Researcher: The target is a type II toxin-antitoxin system RelE/ParE family toxin from Gammaproteobacteria: MKNVKFYLRGHARTDIAKIRQYTIKEWGHNQWDKYKVALFKKLQSLANNPHMGANIEEVSSNAFRFPINNHVIYYAKREDTIVFVGV

The starting binder is an antibody Fv: VH: QVQLVQSGGEVKKPGASVKVSCKASGYTSTNVIISWVRQAPGQGLEWMGWILPDSGYTKYAQKVQGRVSMTIDTHTSTANMELRSLRSDDTAVYYCAKSYPPDPFNDRSYKNNVWGQGTTVTVSS VL: DVVMTQSPLSLPVTLGQPASISCRSSQSLEHKFFGAGLSWFQQRPGQSPRRLIYKVSNRDSGVPDRFSGSGSGTDFTLKISRVEAEDVGVYYCMQSTQSPWTFGGGTKVEIK

Co-folded model of the target and the binder:
């Protein structure tokens, strides 16, 4: 019962759009529906437990990165929320 | 653990059709790709197309577009590939293979890649 | 369509020596989020193909660690660090970054 609110800022929105575009083109809409569910589940998991990612101390004590497959999810803690800035 | 067992070899005349079946043993996942690949005698591998069992969505190679149909019977875990209007250059071993769509968020999406034993289709006058 | 060109077409090797197979694609196989859809398959004489490597460098389960893949963009390599007798067969690269999926022409590995 403690889903931390999160927002998508910076390049995170366009990153997701690129994933969607490729997925729909190659695999169809049903495959994107599956990936969207999995993606947002992962984002919520990171929001609920930010220290699953590594702190980027040279940027901020509140900045994190989480490697996943071929890219890195970037996010920051802000008060009671998490801001995803790259996916 | 998972095996793909294909139907037996067939000899056909030009203009006929052939249907090759591919049955999965073991549990069936809905998040898989069933691909069909053929190999003419002494030649390399040629992708013919694939089907997503959970949606029935297909893609076919241009060379066989219009002559091929790929279907799934989920109750029997059997994929079927039908090739119509056969020509002598359709003589080949036909393979089915199971794989997974790439998932940018989950490495486990690259689990087992499994191939059937192959089905020889000979088209001769 | 993405054209996949393998070299060499025939590769005689001495047991215990390394082997290297090249694969080049007519356009980049890279996707920022999905990686490069480049796989390597082995087909032993009289057998079905078997995937050895996926996403350029990842070995499938049960594949010996003497097999390794590398490369990026349009240039990819499969290496066998020490060839064994069971490695005889034809090796294929394949791209799955975009439809239609396409195979290289194959490289026949044989013991000299």
């Amino acid at each position: 019962m403690k889903n931390v609110k999160f927002y998508l800022r910076g390049h995170a929105r366009t990153d997701i759009a690129k994933i969607r575009q490729y997925t729909i083109k190659e695999w169809g809409h049903n495959q994107w529906d599956k990936y969207k569910v999995a993606l947002f589940k992962k984002l919520q998991s990171l929001a609920n437990n930010p220290h699953m990612g590594a702190n980027i101390e040279e940027v901020s004590s509140n900045a994190f990165r989480f490697p996943i497959n071929n890219h890195v999810i970037y996010y920051a803690k802000r008060e009671d929320t998490i801001v995803f800035v790259g996916v | 653990q998972v095996q793909l067992v294909q139907s037996g070899g067939e000899v056909k005349k030009p203009g006929a059709s052939v249907k090759v079946s591919c049955k999965a043993s073991g549990y069936t996942s809905t998040n898989v790709i069933i691909s069909w690949v053929r190999q003419a005698p002494g030649q390399g591998l040629e992708w013919m197309g694939w089907i997503l069992p959970d949606s029935g969505y297909t893609k076919y190679a241009q060379k066989v577009q219009g002559r091929v149909s790929m279907t799934i019977d989920t109750h029997t875990s059997t994929a079927n590939m039908e090739l119509r209007s056969l020509r002598s250059d359709d003589t080949a071993v036909y393979y089915c293979a199971k794989s997974y769509p790439p998932d940018p968020f989950n490495d486990r999406s690259y689990k087992n890649n499994v191939w059937g034993q192959g089905t020889t289709v000979t088209v001769s006058s | 369509d993405v054209v996949m060109t393998q070299s060499p077409l025939s590769l005689p090797v001495t047991l215990g020596q390394p082997a290297s197979i090249s694969c080049r694609s007519s356009q980049s196989l890279e996707h920022k989020f999905f990686g490069a859809g480049l796989s390597w398959f082995q087909q032993r004489p009289g057998q079905s193909p078997r995937r050895l490597i996926y996403k350029v460098s990842n070995r499938d389960s049960g594949v010996p660690d003497r097999f390794s893949g590398s490369g990026s963009g349009t240039d990819f390599t499969l290496k066998i660090s020490r060839v064994e007798a069971e490695d005889v067969g034809v090796y294929y690269c394949m791209q799955s970054t975009q439809s239609p999926w396409t195979f290289g022409g194959g490289t026949k590995v044989e013991i000299k």

How does it sit?

Modeller: The structures and binding effects here are all predicted, not measured. Numbering is sequential along each chain; binder residues are labelled heavy or light, and the rest are the target's. Heavy CDR2 gathers around Trp27, while heavy CDR3 runs past Tyr35 to Leu39 and Ile68. Light CDR1 covers the helix bearing Ile19 and Tyr22.

Researcher: What does light p.Phe34Ser do to binding?

Modeller: Predicted binding weakens. The phenylalanine rests against Ile19, Tyr22 and Tyr35; serine reaches only Tyr22, probably leaving a hydrophobic patch uncovered. The starting design remains the incumbent, the best so far and the basis for the next mutant.

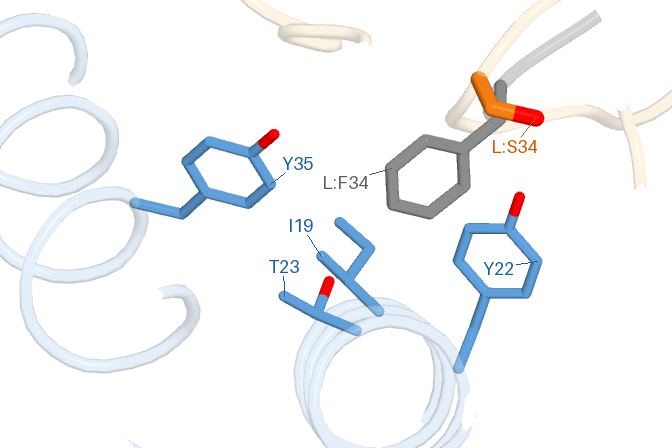
Light p.Phe34Ser beside Ile19, Tyr22 and Tyr35, with the old side chain gray, the new orange and target residues blue. Here and below, any dashes link polar atoms that lie close in one sampled model; the text counts only contacts that most of the models share.

Researcher: Does light p.Phe33Trp make the binder stickier?

Modeller: Yes, it is predicted to be stickier, and becomes the incumbent. Tryptophan keeps the contacts with Asp15, Lys18, Ile19, His71 and Val87, and adds a hydrogen bond to Val87's backbone, which phenylalanine's ring cannot donate.

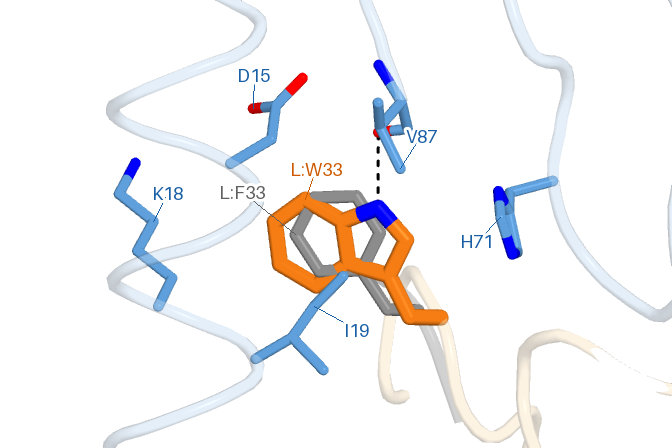
Light p.Phe33Trp among Asp15, Lys18, Ile19, His71 and Val87.

Researcher: Is heavy p.Tyr57Gly + heavy p.Pro104Val + light p.Thr97Asn tolerated?

Modeller: No, predicted affinity falls sharply. Glycine gives up tyrosine's packing against Trp27 and Gly28. Valine still meets Tyr35, and asparagine keeps the backbone bond to Tyr22. The missing ring and a loosened CDR3 could both contribute.

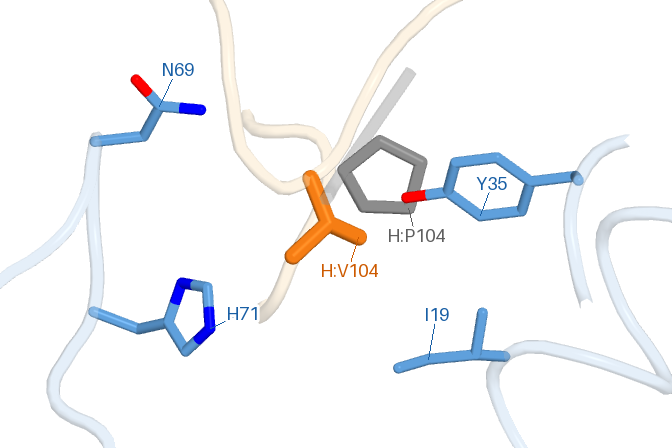
Heavy p.Pro104Val near Tyr35, Asn69 and His71.

Researcher: What consequence does heavy p.Asp107Asn + light p.Trp33Tyr have?

Modeller: Computed binding becomes much weaker. The aspartate only grazes Asn69, whereas the tryptophan packs broadly. The mutant cannot be placed reliably, so its contacts offer no explanation.

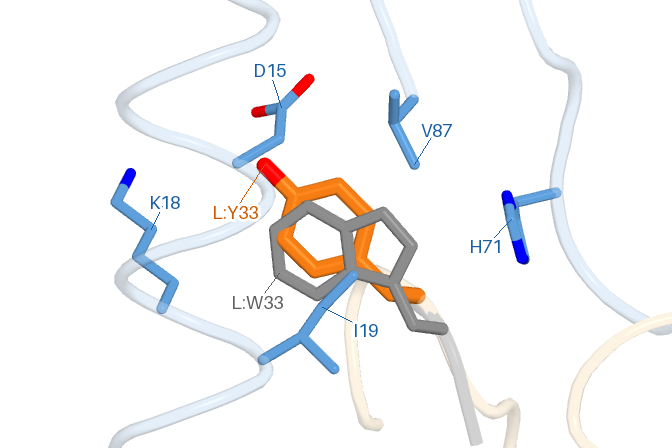
Light p.Trp33Tyr, overlaid on the incumbent's pose, near Ile19, His71 and Val87.

Researcher: Is the binder stickier with heavy p.Tyr57Arg + heavy p.Ser99Asp + heavy p.Asp103Glu?

Modeller: No, less sticky in the prediction. Arginine preserves packing against Trp27 and Gly28, and heavy position 99 has no lasting contact either way. Glutamate loses the backbone bond to Asn69 and most contact with Tyr35, a possible cause that is not isolated.

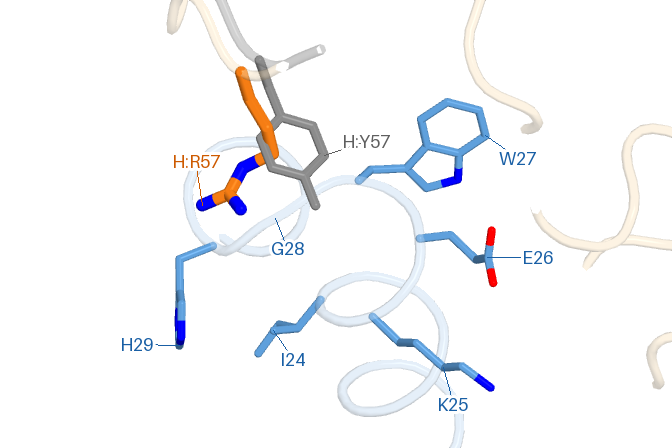
Heavy p.Tyr57Arg beside Trp27 and Gly28.

Researcher: Does affinity survive heavy p.Pro104Asn + light p.Gly35Thr?

Modeller: No, much of the modelled affinity is lost. Asparagine drops proline's packing against Tyr35, and heavy Pro102 loses its backbone bond there. Threonine merely brushes Asn69 and Asn70. Both replacements may distort their loops.

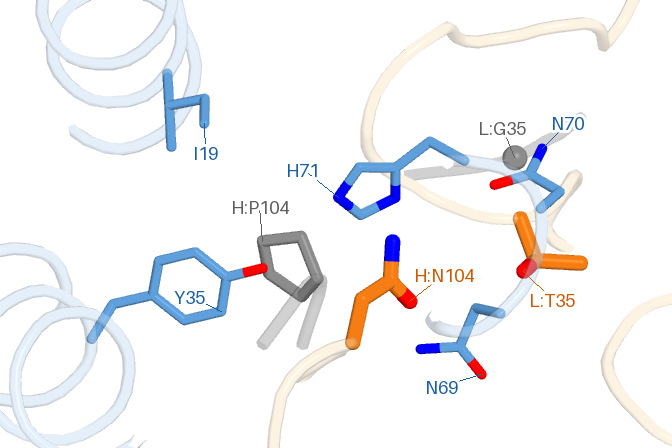
Heavy p.Pro104Asn + light p.Gly35Thr near Tyr35, Asn69 and Asn70.

Researcher: How does heavy p.Phe105Tyr + light p.Trp33His affect binding?

Modeller: It is expected to weaken. Tyrosine leaves Tyr35 but gains Ile68, Ile73 and Val87. Histidine keeps the bond to Val87's backbone but stops packing against Lys18 and Val87. More polar rings may suit these largely nonpolar surfaces less well.

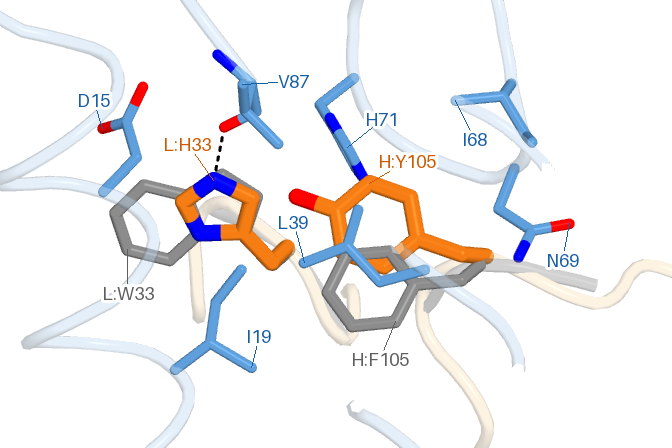
Heavy p.Phe105Tyr + light p.Trp33His among Ile19, Leu39, Ile68 and Val87.

Researcher: Does heavy p.Asp103Ser + heavy p.Phe105Met make it stickier?

Modeller: Yes, stickier as modelled, and both mutations join the incumbent. Serine retains aspartate's Tyr35 packing and backbone bond to Asn69. Methionine keeps Leu39 and trades Ile19, Tyr35 and His71 for Ala38, Lys42 and Ile68. Its flexible chain may fit better there, though neither mutation can be credited alone.

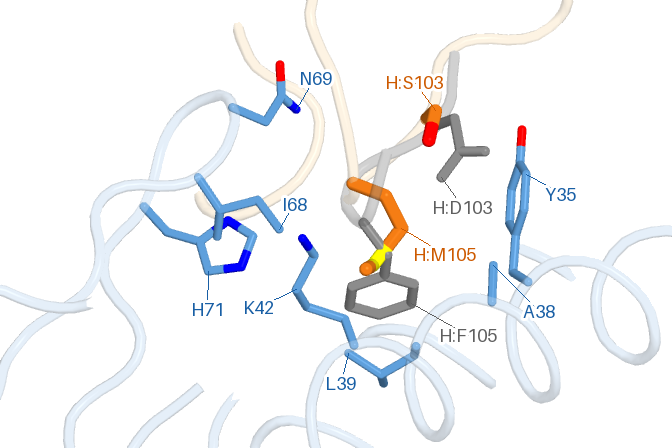
Heavy p.Asp103Ser + heavy p.Phe105Met near Tyr35, Leu39, Lys42 and Ile68.

Researcher: Is heavy p.Asn106His + light p.Phe34Ser tolerated?

Modeller: No, predicted affinity drops steeply. Histidine, like asparagine, only skims Asn69. Serine abandons Ile19, Tyr22 and Tyr35, and probably contributes, given its earlier effect alone.

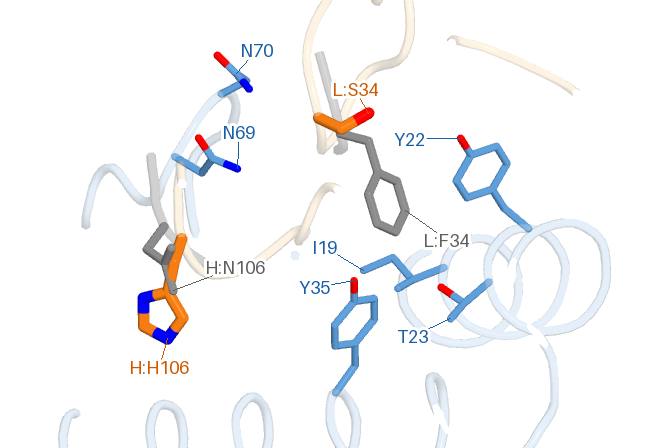
Heavy p.Asn106His + light p.Phe34Ser near Ile19, Tyr22, Tyr35 and Asn69.

Researcher: What follows from heavy p.Ser103His + heavy p.Pro104Ser + light p.Gly35Ile?

Modeller: Much weaker predicted binding. Histidine adds Thr23, Trp27 and Gln31, and isoleucine settles against Asn70. However, proline's packing against Ile19 and Tyr35 disappears, as do backbone bonds to Asn69 and Tyr35. The added contacts apparently cannot compensate.

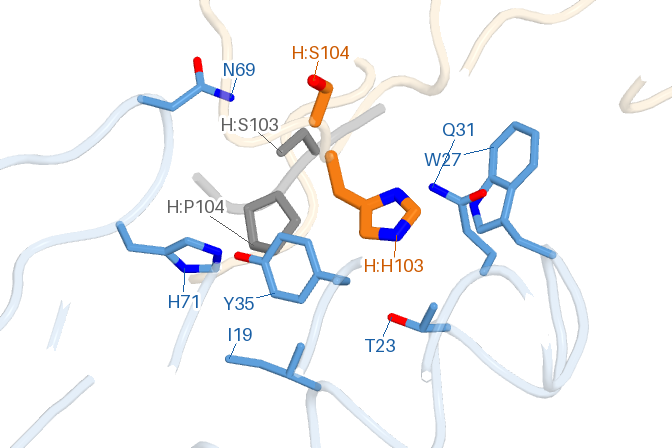
Heavy p.Ser103His + heavy p.Pro104Ser near Ile19, Trp27, Tyr35 and Asn69.

Researcher: Does light p.Gln98Lys increase stickiness?

Modeller: No, it is predicted to be about equally sticky, so the incumbent stays. Either side chain hardly reaches Glu26, and the added charge forms no salt bridge.

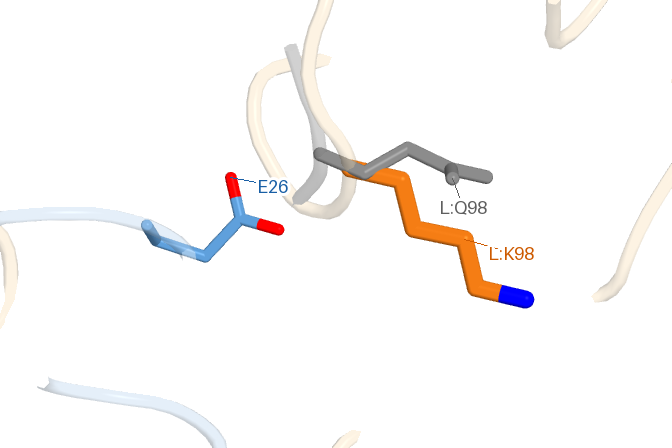
Light p.Gln98Lys beside Glu26.

Researcher: Can the binder take heavy p.Pro102Leu + heavy p.Ser103Arg without losing affinity?

Modeller: No, the computed loss is large. Leucine keeps the backbone bond to Tyr35 but loses proline's packing against Trp27. Arginine stays against Tyr35 without serine's backbone bond to Asn69. Bulkier residues may unseat this loop.

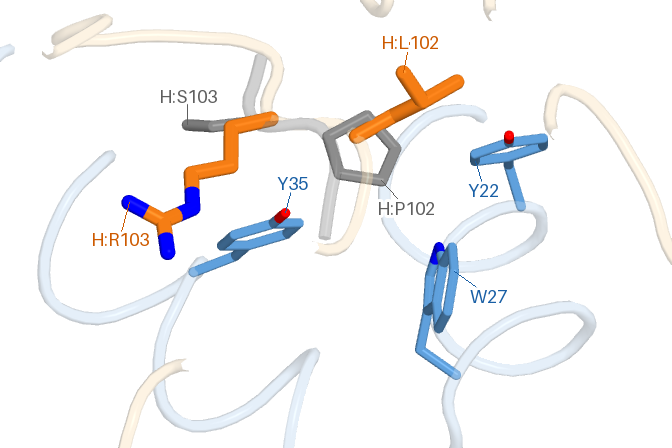
Heavy p.Pro102Leu + heavy p.Ser103Arg near Tyr22, Trp27 and Tyr35.

Researcher: What does light p.Gly35Asn do?

Modeller: Modelled binding becomes weaker. Asparagine packs against and hydrogen-bonds to Asn70, which glycine scarcely meets, so the contacts don't explain it. Perhaps the loop needs glycine's backbone freedom.

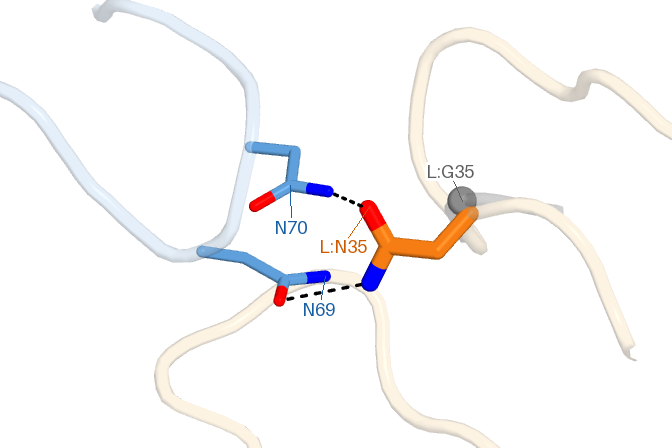
Light p.Gly35Asn beside Asn69 and Asn70.

Researcher: Is the light p.Phe34Leu mutant stickier?

Modeller: No, it is expected to be less sticky. Leucine holds Tyr22 but loses Ile19 and Tyr35. Hydrophobicity alone seems insufficient without the ring's reach.

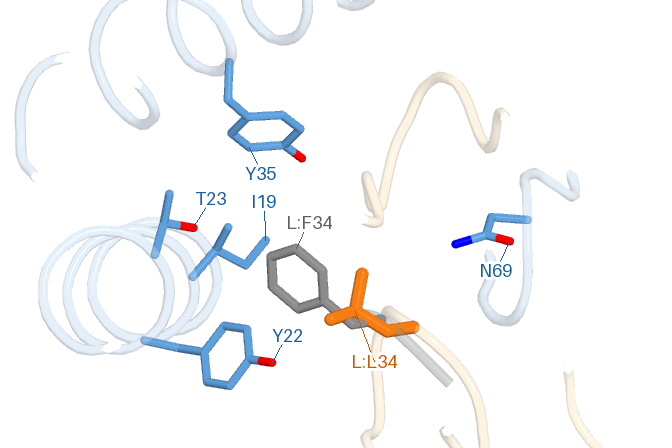
Light p.Phe34Leu among Ile19, Tyr22 and Tyr35.

Researcher: Is heavy p.Arg108Pro + heavy p.Tyr110Gln + light p.His31Asn tolerated?

Modeller: Yes, predicted affinity even improves, making this the incumbent. Neither heavy position has a persistent target contact before or after, and asparagine touches Tyr22 less than histidine does. The contacts leave the gain unexplained; an effect on loop shape is possible.

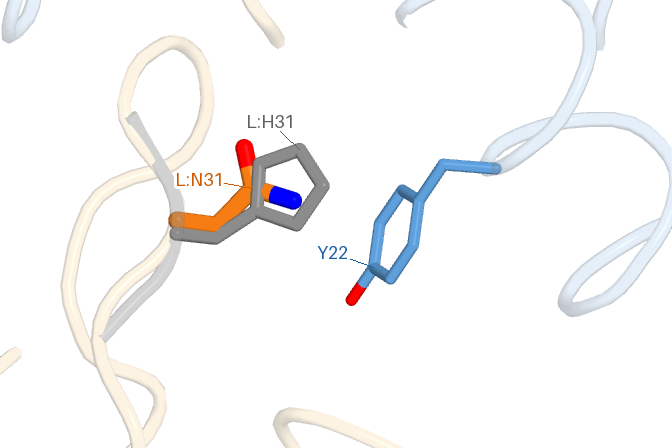
Light p.His31Asn beside Tyr22.

Researcher: What consequence does heavy p.Met105Leu have?

Modeller: Essentially none for predicted binding, so methionine stays. Leucine loses Lys42 but keeps Ala38, Leu39 and Ile68, suggesting that these nonpolar contacts matter more.

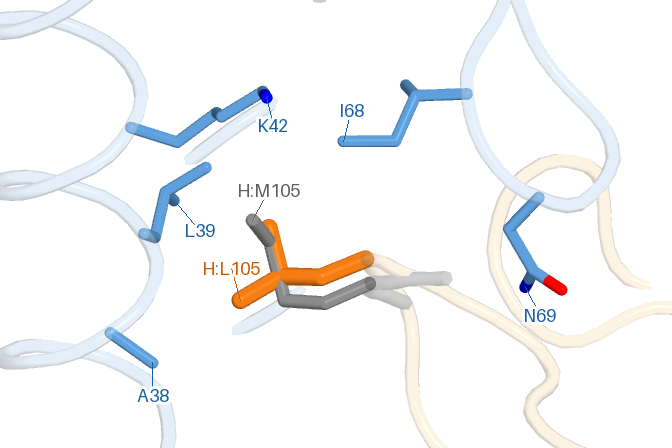
Heavy p.Met105Leu among Ala38, Leu39, Lys42 and Ile68.

Researcher: Does heavy p.Ser103Asp + heavy p.Met105Phe + light p.Trp33Phe make it stickier?

Modeller: No, these reversions are predicted to leave it less sticky. Aspartate matches serine's contacts, heavy Phe105 swaps Ala38 and Lys42 for Ile19 and Tyr35, and light Phe33 lacks the bonds to Asn69 and Val87. That fits the earlier gains from the opposite mutations.

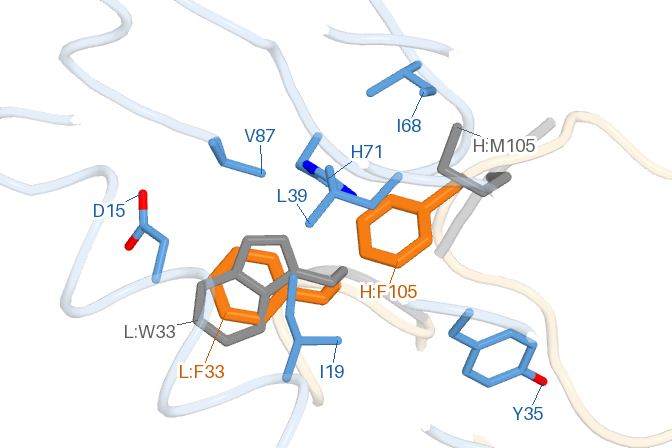
Heavy p.Met105Phe + light p.Trp33Phe near Ile19, Tyr35, Leu39 and Val87.

Researcher: Is light p.Trp33Asn tolerated?

Modeller: No, computed affinity falls greatly. Asparagine retains Ile19 and His71, hydrogen-bonding to the latter, but loses Asp15, Lys18, Asn69 and Val87. A small polar group apparently cannot replace the broad indole.

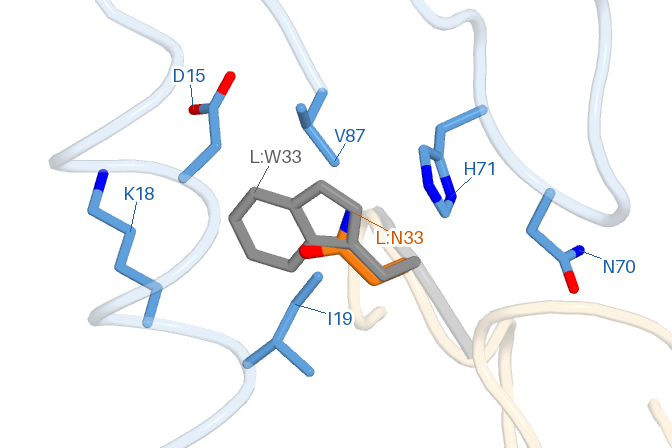
Light p.Trp33Asn among Asp15, Lys18, Ile19, His71 and Val87.

Researcher: Which design is best overall?

Modeller: The incumbent carrying heavy p.Asp103Ser + heavy p.Phe105Met + heavy p.Arg108Pro + heavy p.Tyr110Gln + light p.His31Asn + light p.Phe33Trp. It is predicted to bind far better than the start, with a confidently modelled interface.

Its sequence is: VH: QVQLVQSGGEVKKPGASVKVSCKASGYTSTNVIISWVRQAPGQGLEWMGWILPDSGYTKYAQKVQGRVSMTIDTHTSTANMELRSLRSDDTAVYYCAKSYPPSPMNDPSQKNNVWGQGTTVTVSS VL: DVVMTQSPLSLPVTLGQPASISCRSSQSLENKWFGAGLSWFQQRPGQSPRRLIYKVSNRDSGVPDRFSGSGSGTDFTLKISRVEAEDVGVYYCMQSTQSPWTFGGGTKVEIK

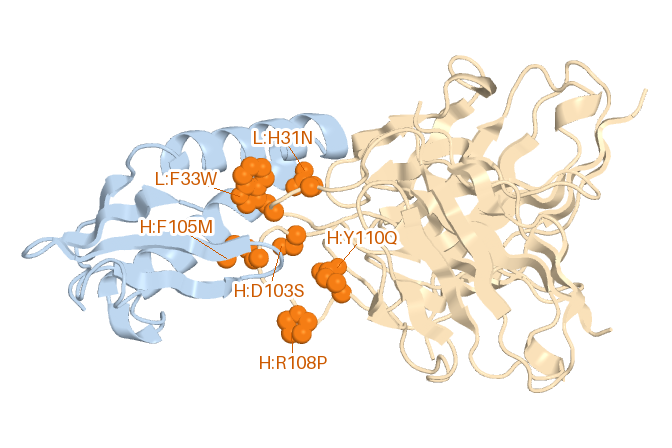
The whole final complex, with the target pale blue, the binder pale orange and side chains that differ from the start as orange spheres.

Researcher: What does this target want from a binder?

Modeller: The predictions favor broad aromatics around Ile19: light Trp33, which also bonds to Val87's backbone, and light Phe34, spanning Tyr22 and Tyr35. At heavy position 105 they favor methionine or leucine against Ala38, Leu39 and Ile68, alongside a small heavy Ser103. The best design also keeps heavy Trp50 and heavy Tyr57 against Trp27, with salt bridges from heavy Asp54 to Lys34 and heavy Lys59 to Glu26.

They disfavor shrinking either light-chain aromatic or replacing light Gly35. Heavy Pro102 and heavy Pro104 look worth preserving too, although that evidence comes only from combined mutations.